Biochemist: The target is the UPF0102 protein TPSD3_11435 from Gammaproteobacteria, or possibly one domain of it: MPSSASQQQLGRWAEDTARRHLCAQGLTWLCSNYRCRFGEIDLIMQQGEVIVLVEVRYRKNTHYGGAAVSIDARKQQRLLHTASHYLQHHPELADCTCRFDAVLLEGDLHSPQLDWVIDAFQAS

The starting nanobody, numbered sequentially along its chain, is: QVQLVESGGGSVQAGGSLRLSCAASGSISSIRVVGWFRQAPGKEREGVAALDTRRGIPYYANSVKGRFTVSLDNAKNTVYLQMNSLKPEDTALYYCAAALRPFSIWSSALIYDYWGQGTQVTVSA

Modelled complex:
């Protein structure tokens, strides 16, 4: 085994870790890495009648990365358009409300700290 | 295509009431949220209230909670904003807006796809 992971491996690990945590919390996984011309969404989950769109981030060094996730208006607009594109292709979800969350993973890969930030757009 | 027409604005004394109407026409079956926004001179536009038209769930800004009520008349395809106990600081141009997706950030103008022209509300001391 290599002693260190590539950036791609770290990204997949972070998304898988977040997905497993959210599933353990009772959410249902719908899609990973949804992409369209407007942008991309790391995870799409469902909690009852709420579609939860998740941004996943990993920071190895918590010294610099303890701040809460901030999503500026430009990023918010791209996420809204991408989410709308997904929902346009999934009419069975038409009655669901949409929410944006963030999952922050920090520290060592063997025992990371996980912070699930619910409704991350409203943190502004 | 959706068209929104506001009505019911006017002038009242403080403590009075007004009911604004937002009549929707066109492809109205696609509307999931109707929001009310206001803009006073020299201020940023702000969300006042909204209604998830399928679930019937209302949302209110703290500044109007308990005084304003949003409701829907399905037969007339009209959303109302009942404004009671009006104050001079409620003076503004009021807009209705419609969103095709019920995103949780109801007070963000970014989620709204269609906008009305606005109706003036003036509250004198």
């Amino acid at each position: 085994m290599p002693s260190s992971a590539s950036q791609q491996q770290l990204g997949r690990w972070a998304e898988d870790t977040a997905r497993r945590h959210l599933c353990a919390q009772g959410l249902t996984w719908l899609c990973s890495n949804y992409r369209c011309r407007f942008g991309e969404i790391d995870l799409i989950m469902q909690q009852g009648e709420v579609i939860v769109l998740v941004e996943v981030r990993y920071r190895k060094n918590t010294h610099y990365g303890g701040a809460a996730v901030s999503i500026d208006a430009r990023k918010q607009q791209r996420l809204l358009h991408t989410a709308s594109h997904y929902l346009q292709h999934h009419p069975e979800l038409a009655d669901c409300t949409c929410r944006f969350d963030a999952v922050l993973l920090e520290g060592d890969l063997h025992s990371p700290q996980l912070d699930w930030v619910i409704d991350a757009f409203q943190a502004s | 295509q959706v068209q929104l027409v506001e009505s019911g604005g006017g002038s009242v004394q403080a403590g009075g009431s007004l009911r604004l109407s937002c009549a929707a026409s066109g492809s109205i079956s696609s509307i999931r949220v109707v929001g009310w926004f206001r803009q006073a001179p020299g201020k940023e536009r702000e969300g006042v209230a909204a209604l998830d038209t399928r679930r019937g769930i209302p949302y209110y800004a703290n500044s109007v909670k308990g005084r304003f009520t949003v409701s829907l008349d399905n037969a007339k395809n009209t959303v109302y904003l009942q404004m009671n106990s009006l104050k001079p600081e409620d003076t503004a141009l009021y807009y209705c807006a419609a969103a095709l997706r019920p995103f949780s950030i109801w007070s963000s103008a970014l989620i709204y796809d269609y906008w009305g022209q606005g109706t003036q509300v003036t509250v004198s001391a």

Structural biologist: All the structures and binding outcomes here are computed predictions, not measurements.

Biochemist: What does P102A do in the nanobody's CDR3?

Structural biologist: It is predicted to improve binding. Like the proline, alanine rests against target T97 and forms a backbone hydrogen bond with target C98, both in a strand. The new contact is elsewhere, between binder R54 and target D95. Removing the proline ring may let the loop settle more comfortably along the strand, though the local contacts don't show why. This variant becomes the current lead.

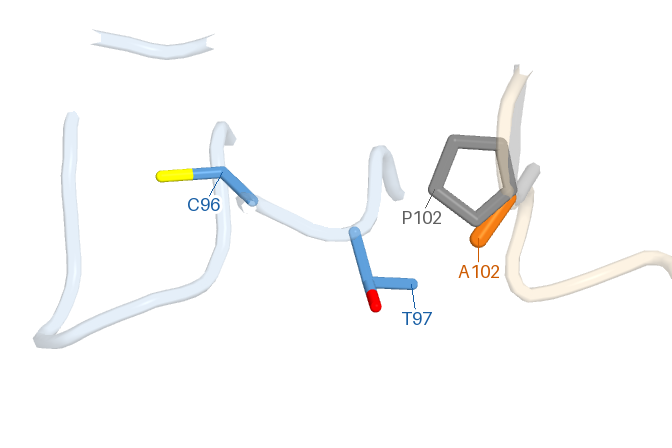
P102A beside target C96 and T97, with the old side chain in gray, the new one in orange and target residues in blue. Throughout, dashed lines are the polar contacts of just the one model drawn; a bond that most other predictions lack is treated as absent in the text.

Biochemist: And S104N, two residues along?

Structural biologist: That mutation is predicted to impair binding. Asparagine keeps the serine's backbone hydrogen bond with target C98, its contact with R99 and its hydrogen bond to D119. However, binder R54 loses target D95, and binder F103 loses target F100. I infer that fitting in the longer side chain nudges its neighbors out of place. Serine stays.

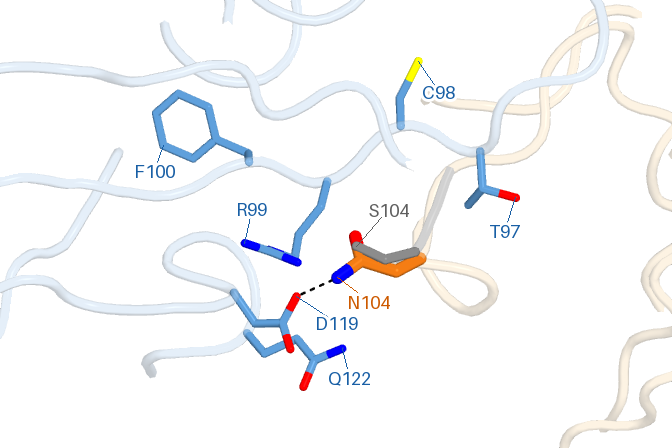
S104N with target T97, C98, R99, F100, D119 and Q122.

Biochemist: What if R101L takes a positive charge out of CDR3?

Structural biologist: Predicted binding is essentially unchanged. Arginine and leucine both lie against S84 and L87 on a target helix, which suggests that arginine contributes through its hydrocarbon stem more than its charge. Binder R32 gains a contact with target D95 and a hydrogen bond to the backbone of C96, but with no net benefit, so the current lead stands.

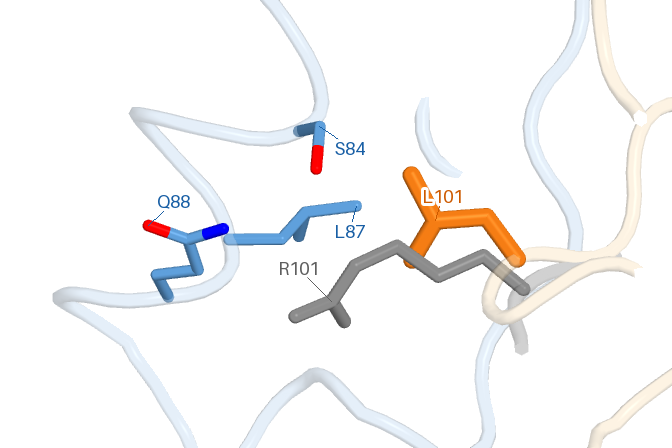
R101L with target S84, L87 and Q88.

Biochemist: How does I111L, later in the same loop, compare?

Structural biologist: It is predicted to impair binding. Either isomer touches target L80, but with leucine, binder F103 loses its contact with target F100. Moving the branch point may disturb how these hydrophobic side chains fit together, so isoleucine is kept.

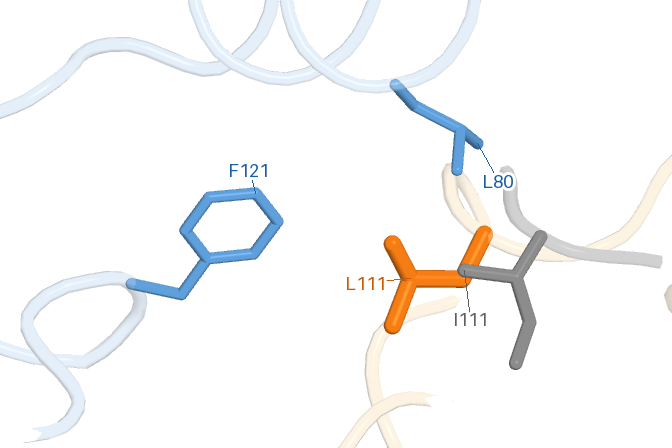
I111L with target L80 and F121.

Biochemist: What about L110W next door?

Structural biologist: The prediction is that it impairs binding. Leucine touches target Q77 and L80, whereas tryptophan reaches only Q77. The broad, rigid ring probably cannot sit as leucine does, so a larger side chain ends up giving away a hydrophobic contact. Leucine remains.

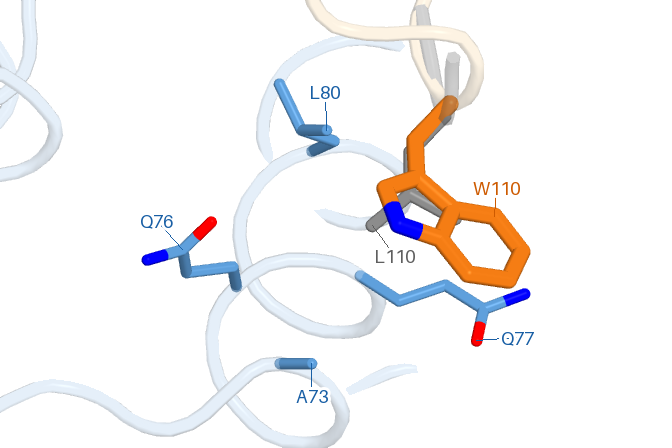
L110W with target A73, Q76, Q77 and L80.

Biochemist: Over in CDR2, what happens with R54H?

Structural biologist: It is predicted to leave binding about the same. Arginine lies against D95 in a target loop and forms a salt bridge with it, while the shorter, mostly neutral histidine only grazes that residue. The salt bridge may be worth little, as is common when water competes for both charges. The current lead keeps arginine.

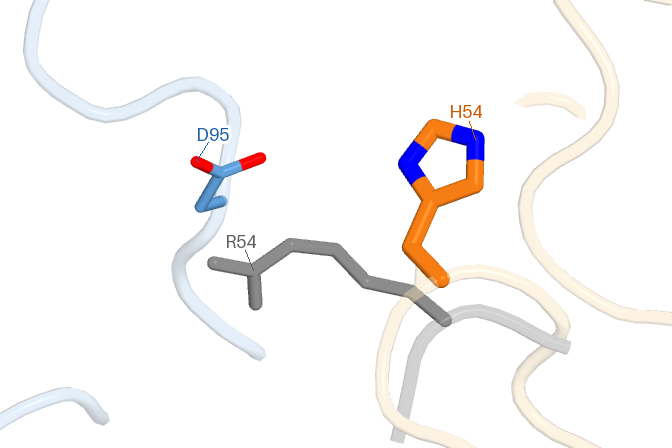
R54H with target D95.

Biochemist: Back in CDR3, how does A102N fare?

Structural biologist: Asparagine there is predicted to impair binding. It retains alanine's contact with target T97 and the backbone hydrogen bond with C98. Binder S104 gains a hydrogen bond to the C98 backbone but loses its contact with target R99, hinting at a shift along the strand. Since alanine outranks both proline and asparagine, I suspect this position suits a small side chain that lets the backbones pair undisturbed. Alanine stays.

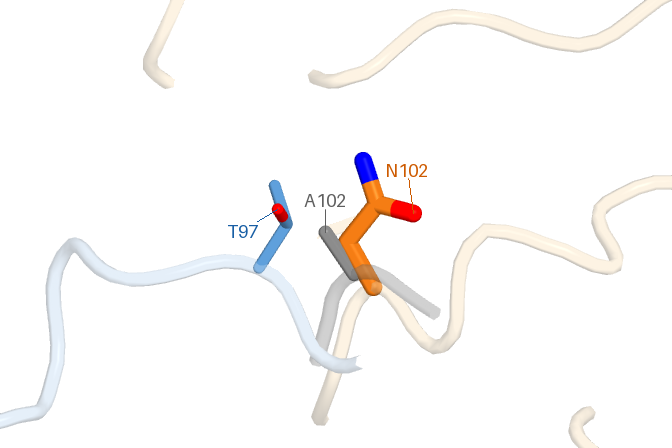
A102N with target T97.

Biochemist: What comes of F103E, in the same loop?

Structural biologist: It is predicted to impair binding severely. Phenylalanine sits between the target's helix and strand, touching L80, A83, C98 and F100. With glutamate, no reliable bound arrangement emerges, so I can't describe new contacts. Burying a carboxylate in such a nonpolar pocket would probably cost a great deal, and the mutation is dropped.

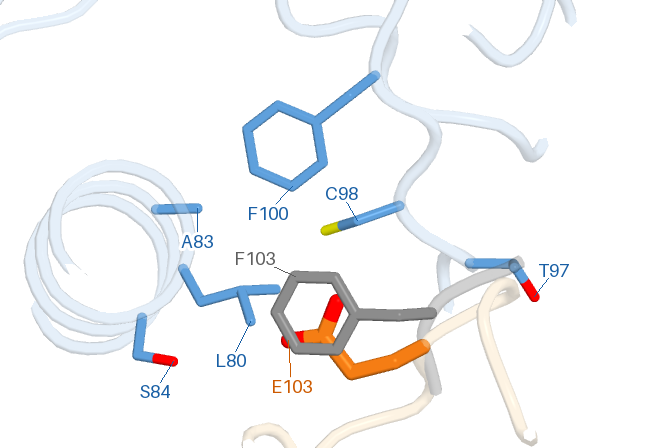
F103E laid onto the earlier design's pose, with target L80, A83, S84, T97, C98 and F100.

Biochemist: And the shorter acid, F103D?

Structural biologist: Aspartate, too, is predicted to impair binding greatly, and the nanobody's placement is again uncertain. It brings the same charge with even less hydrocarbon to replace the ring, so it would presumably leave the pocket poorly filled. Phenylalanine is retained.

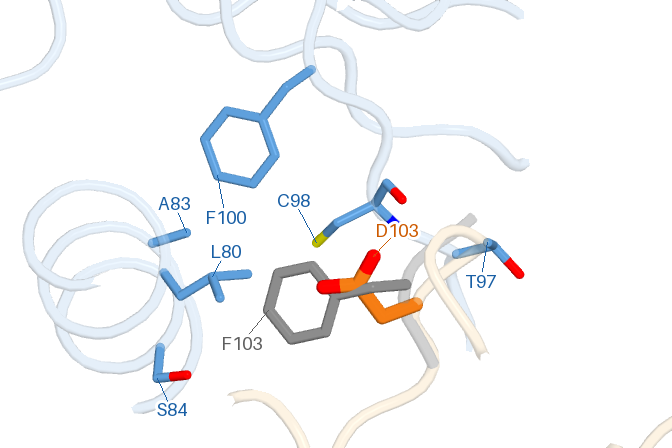
F103D laid onto the earlier design's pose, with target L80, A83, S84, T97, C98 and F100.

Biochemist: What is the effect of I105P, also in CDR3?

Structural biologist: This one is predicted to improve binding. In the current lead, isoleucine touches target F121. Proline keeps that contact and adds Q122, while binder L110 gains target A73. Proline's compact ring can lie against an aromatic side chain, and its restricted backbone may hold the loop in a suitable shape. The current lead now carries P102A and I105P.

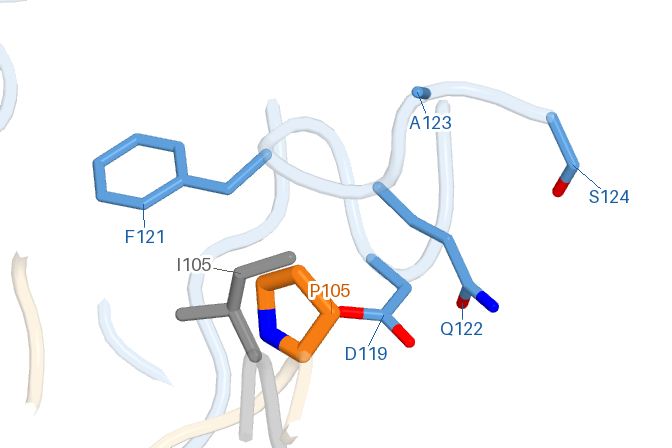
I105P with target D119, F121, Q122, A123 and S124.

Biochemist: How about F103M, with an uncharged side chain?

Structural biologist: Methionine is predicted to impair binding severely. No dependable complex is modelled to replace the one with phenylalanine against target L80, A83, C98 and F100. Charge therefore can't be the whole explanation at this position. Taken with the two acids, it suggests that the pocket needs the bulk and flat, rigid shape of the ring, which stays.

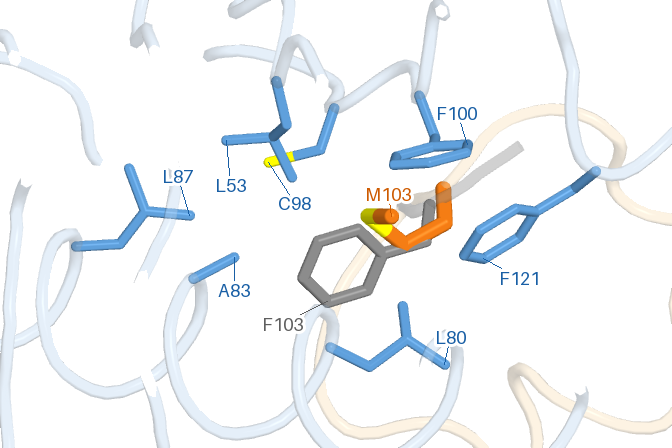
F103M with target L53, L80, A83, L87, C98, F100 and F121.

Biochemist: And if P105F puts an aromatic ring at 105?

Structural biologist: It is predicted to impair binding by a wide margin. Phenylalanine still touches target F121 but gives up Q122, and binder L110 loses both target A73 and Q76. Proline outranks isoleucine as well, so loop shape probably matters more here than hydrophobic bulk. Proline is kept.

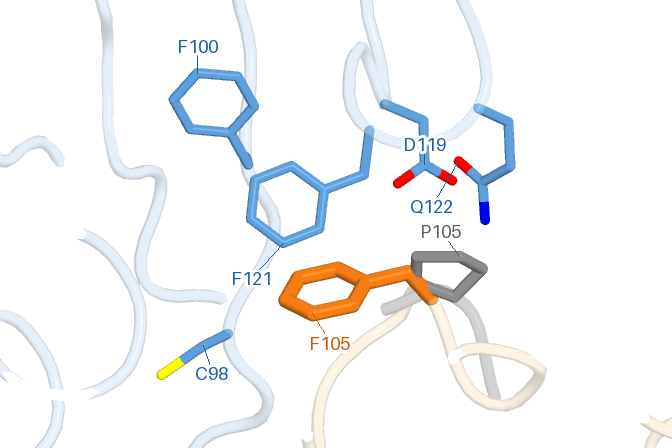
P105F with target C98, F100, D119, F121 and Q122.

Biochemist: What does a positive charge do in L110K?

Structural biologist: The variant is predicted to impair binding. In the current lead, leucine lies against target A73 and Q76. Lysine keeps both and adds a hydrogen bond to Q76, and binder R54 gains target A94. But binder P105 loses target F121, and that hydrophobic contact may be worth more than the gains. Leucine stays, perhaps supporting the loop better than either lysine or tryptophan.

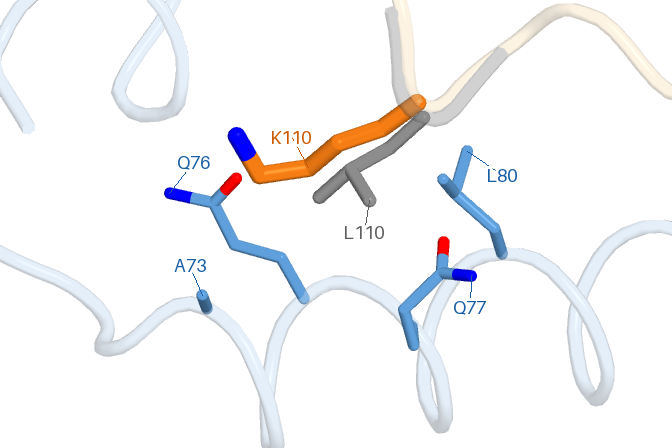
L110K with target A73, Q76, Q77 and L80.

Biochemist: And L100N, earlier in CDR3?

Structural biologist: It is predicted to impair binding, and the contacts don't explain why. Neither leucine nor asparagine consistently touches the target. Leucine might support the loop from within the nanobody, but that is conjecture. The current lead is unchanged.

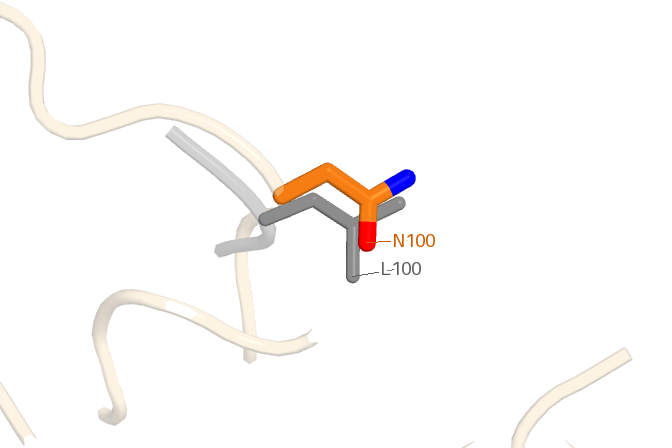
L100N, with no target residue close enough to be drawn.

Biochemist: What does R101Y do?

Structural biologist: Tyrosine is predicted to improve binding. In the current lead, arginine touches only target L87, whereas tyrosine covers S84 and L87. Binder F103 also gains target L87, and binder R54 gains target A94. Leucine made no real difference here in an earlier lead, so simply removing the charge is an unlikely explanation. The flat ring may fit the helix better and help seat F103. This mutation is carried forward.

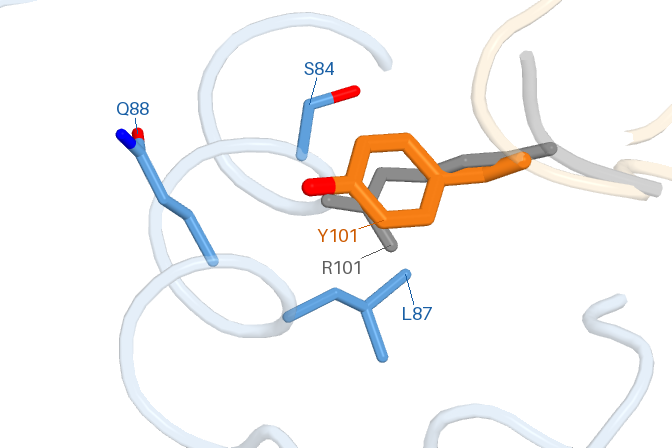
R101Y with target S84, L87 and Q88.

Biochemist: Which design comes out best overall?

Structural biologist: The one combining R101Y, P102A and I105P. It is predicted to improve binding greatly over the start, and its interface is modelled with confidence. Its sequence is: QVQLVESGGGSVQAGGSLRLSCAASGSISSIRVVGWFRQAPGKEREGVAALDTRRGIPYYANSVKGRFTVSLDNAKNTVYLQMNSLKPEDTALYYCAAALYAFSPWSSALIYDYWGQGTQVTVSA

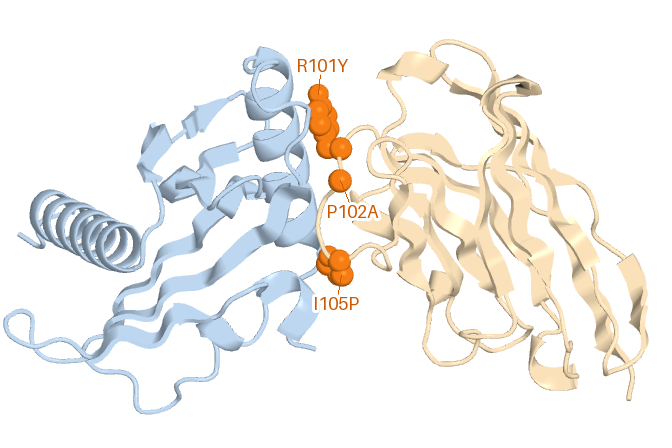
The whole final complex, with the target in pale blue, the binder in pale orange and the side chains that differ from the start as orange spheres.

Biochemist: So what does this target want from a binder?

Structural biologist: The predictions favor a CDR3 anchored by F103, whose ring sits among target L53, L80, A83, L87, C98 and F100. On either side, small residues, A102 and S104, pair their backbones with target C98, and the serine also hydrogen bonds to D119. They favor an aromatic tyrosine at 101 against target S84 and L87, and a compact proline at 105 against F121 and Q122. Medium-sized aliphatic side chains suit the rest, with L110 against target A73 and Q76, I111 against L80, and L100 despite its lack of steady contact.

Outside CDR3, binder R32, R54 and R55 hydrogen bond to the backbone of the target loop spanning A94 to C96. R54 also forms a salt bridge with target D95, though it appears dispensable, and R55 forms one with E49. Neither R32 nor R55 is tested by mutation.

Above all, the predictions argue against acids or methionine at 103 and phenylalanine at 105. They also disfavor asparagine at 100, 102 or 104, tryptophan or lysine at 110, and leucine at 111. In these models, a snug fit that preserves the neighboring contacts seems to count for more than extra bulk or an added hydrogen bond.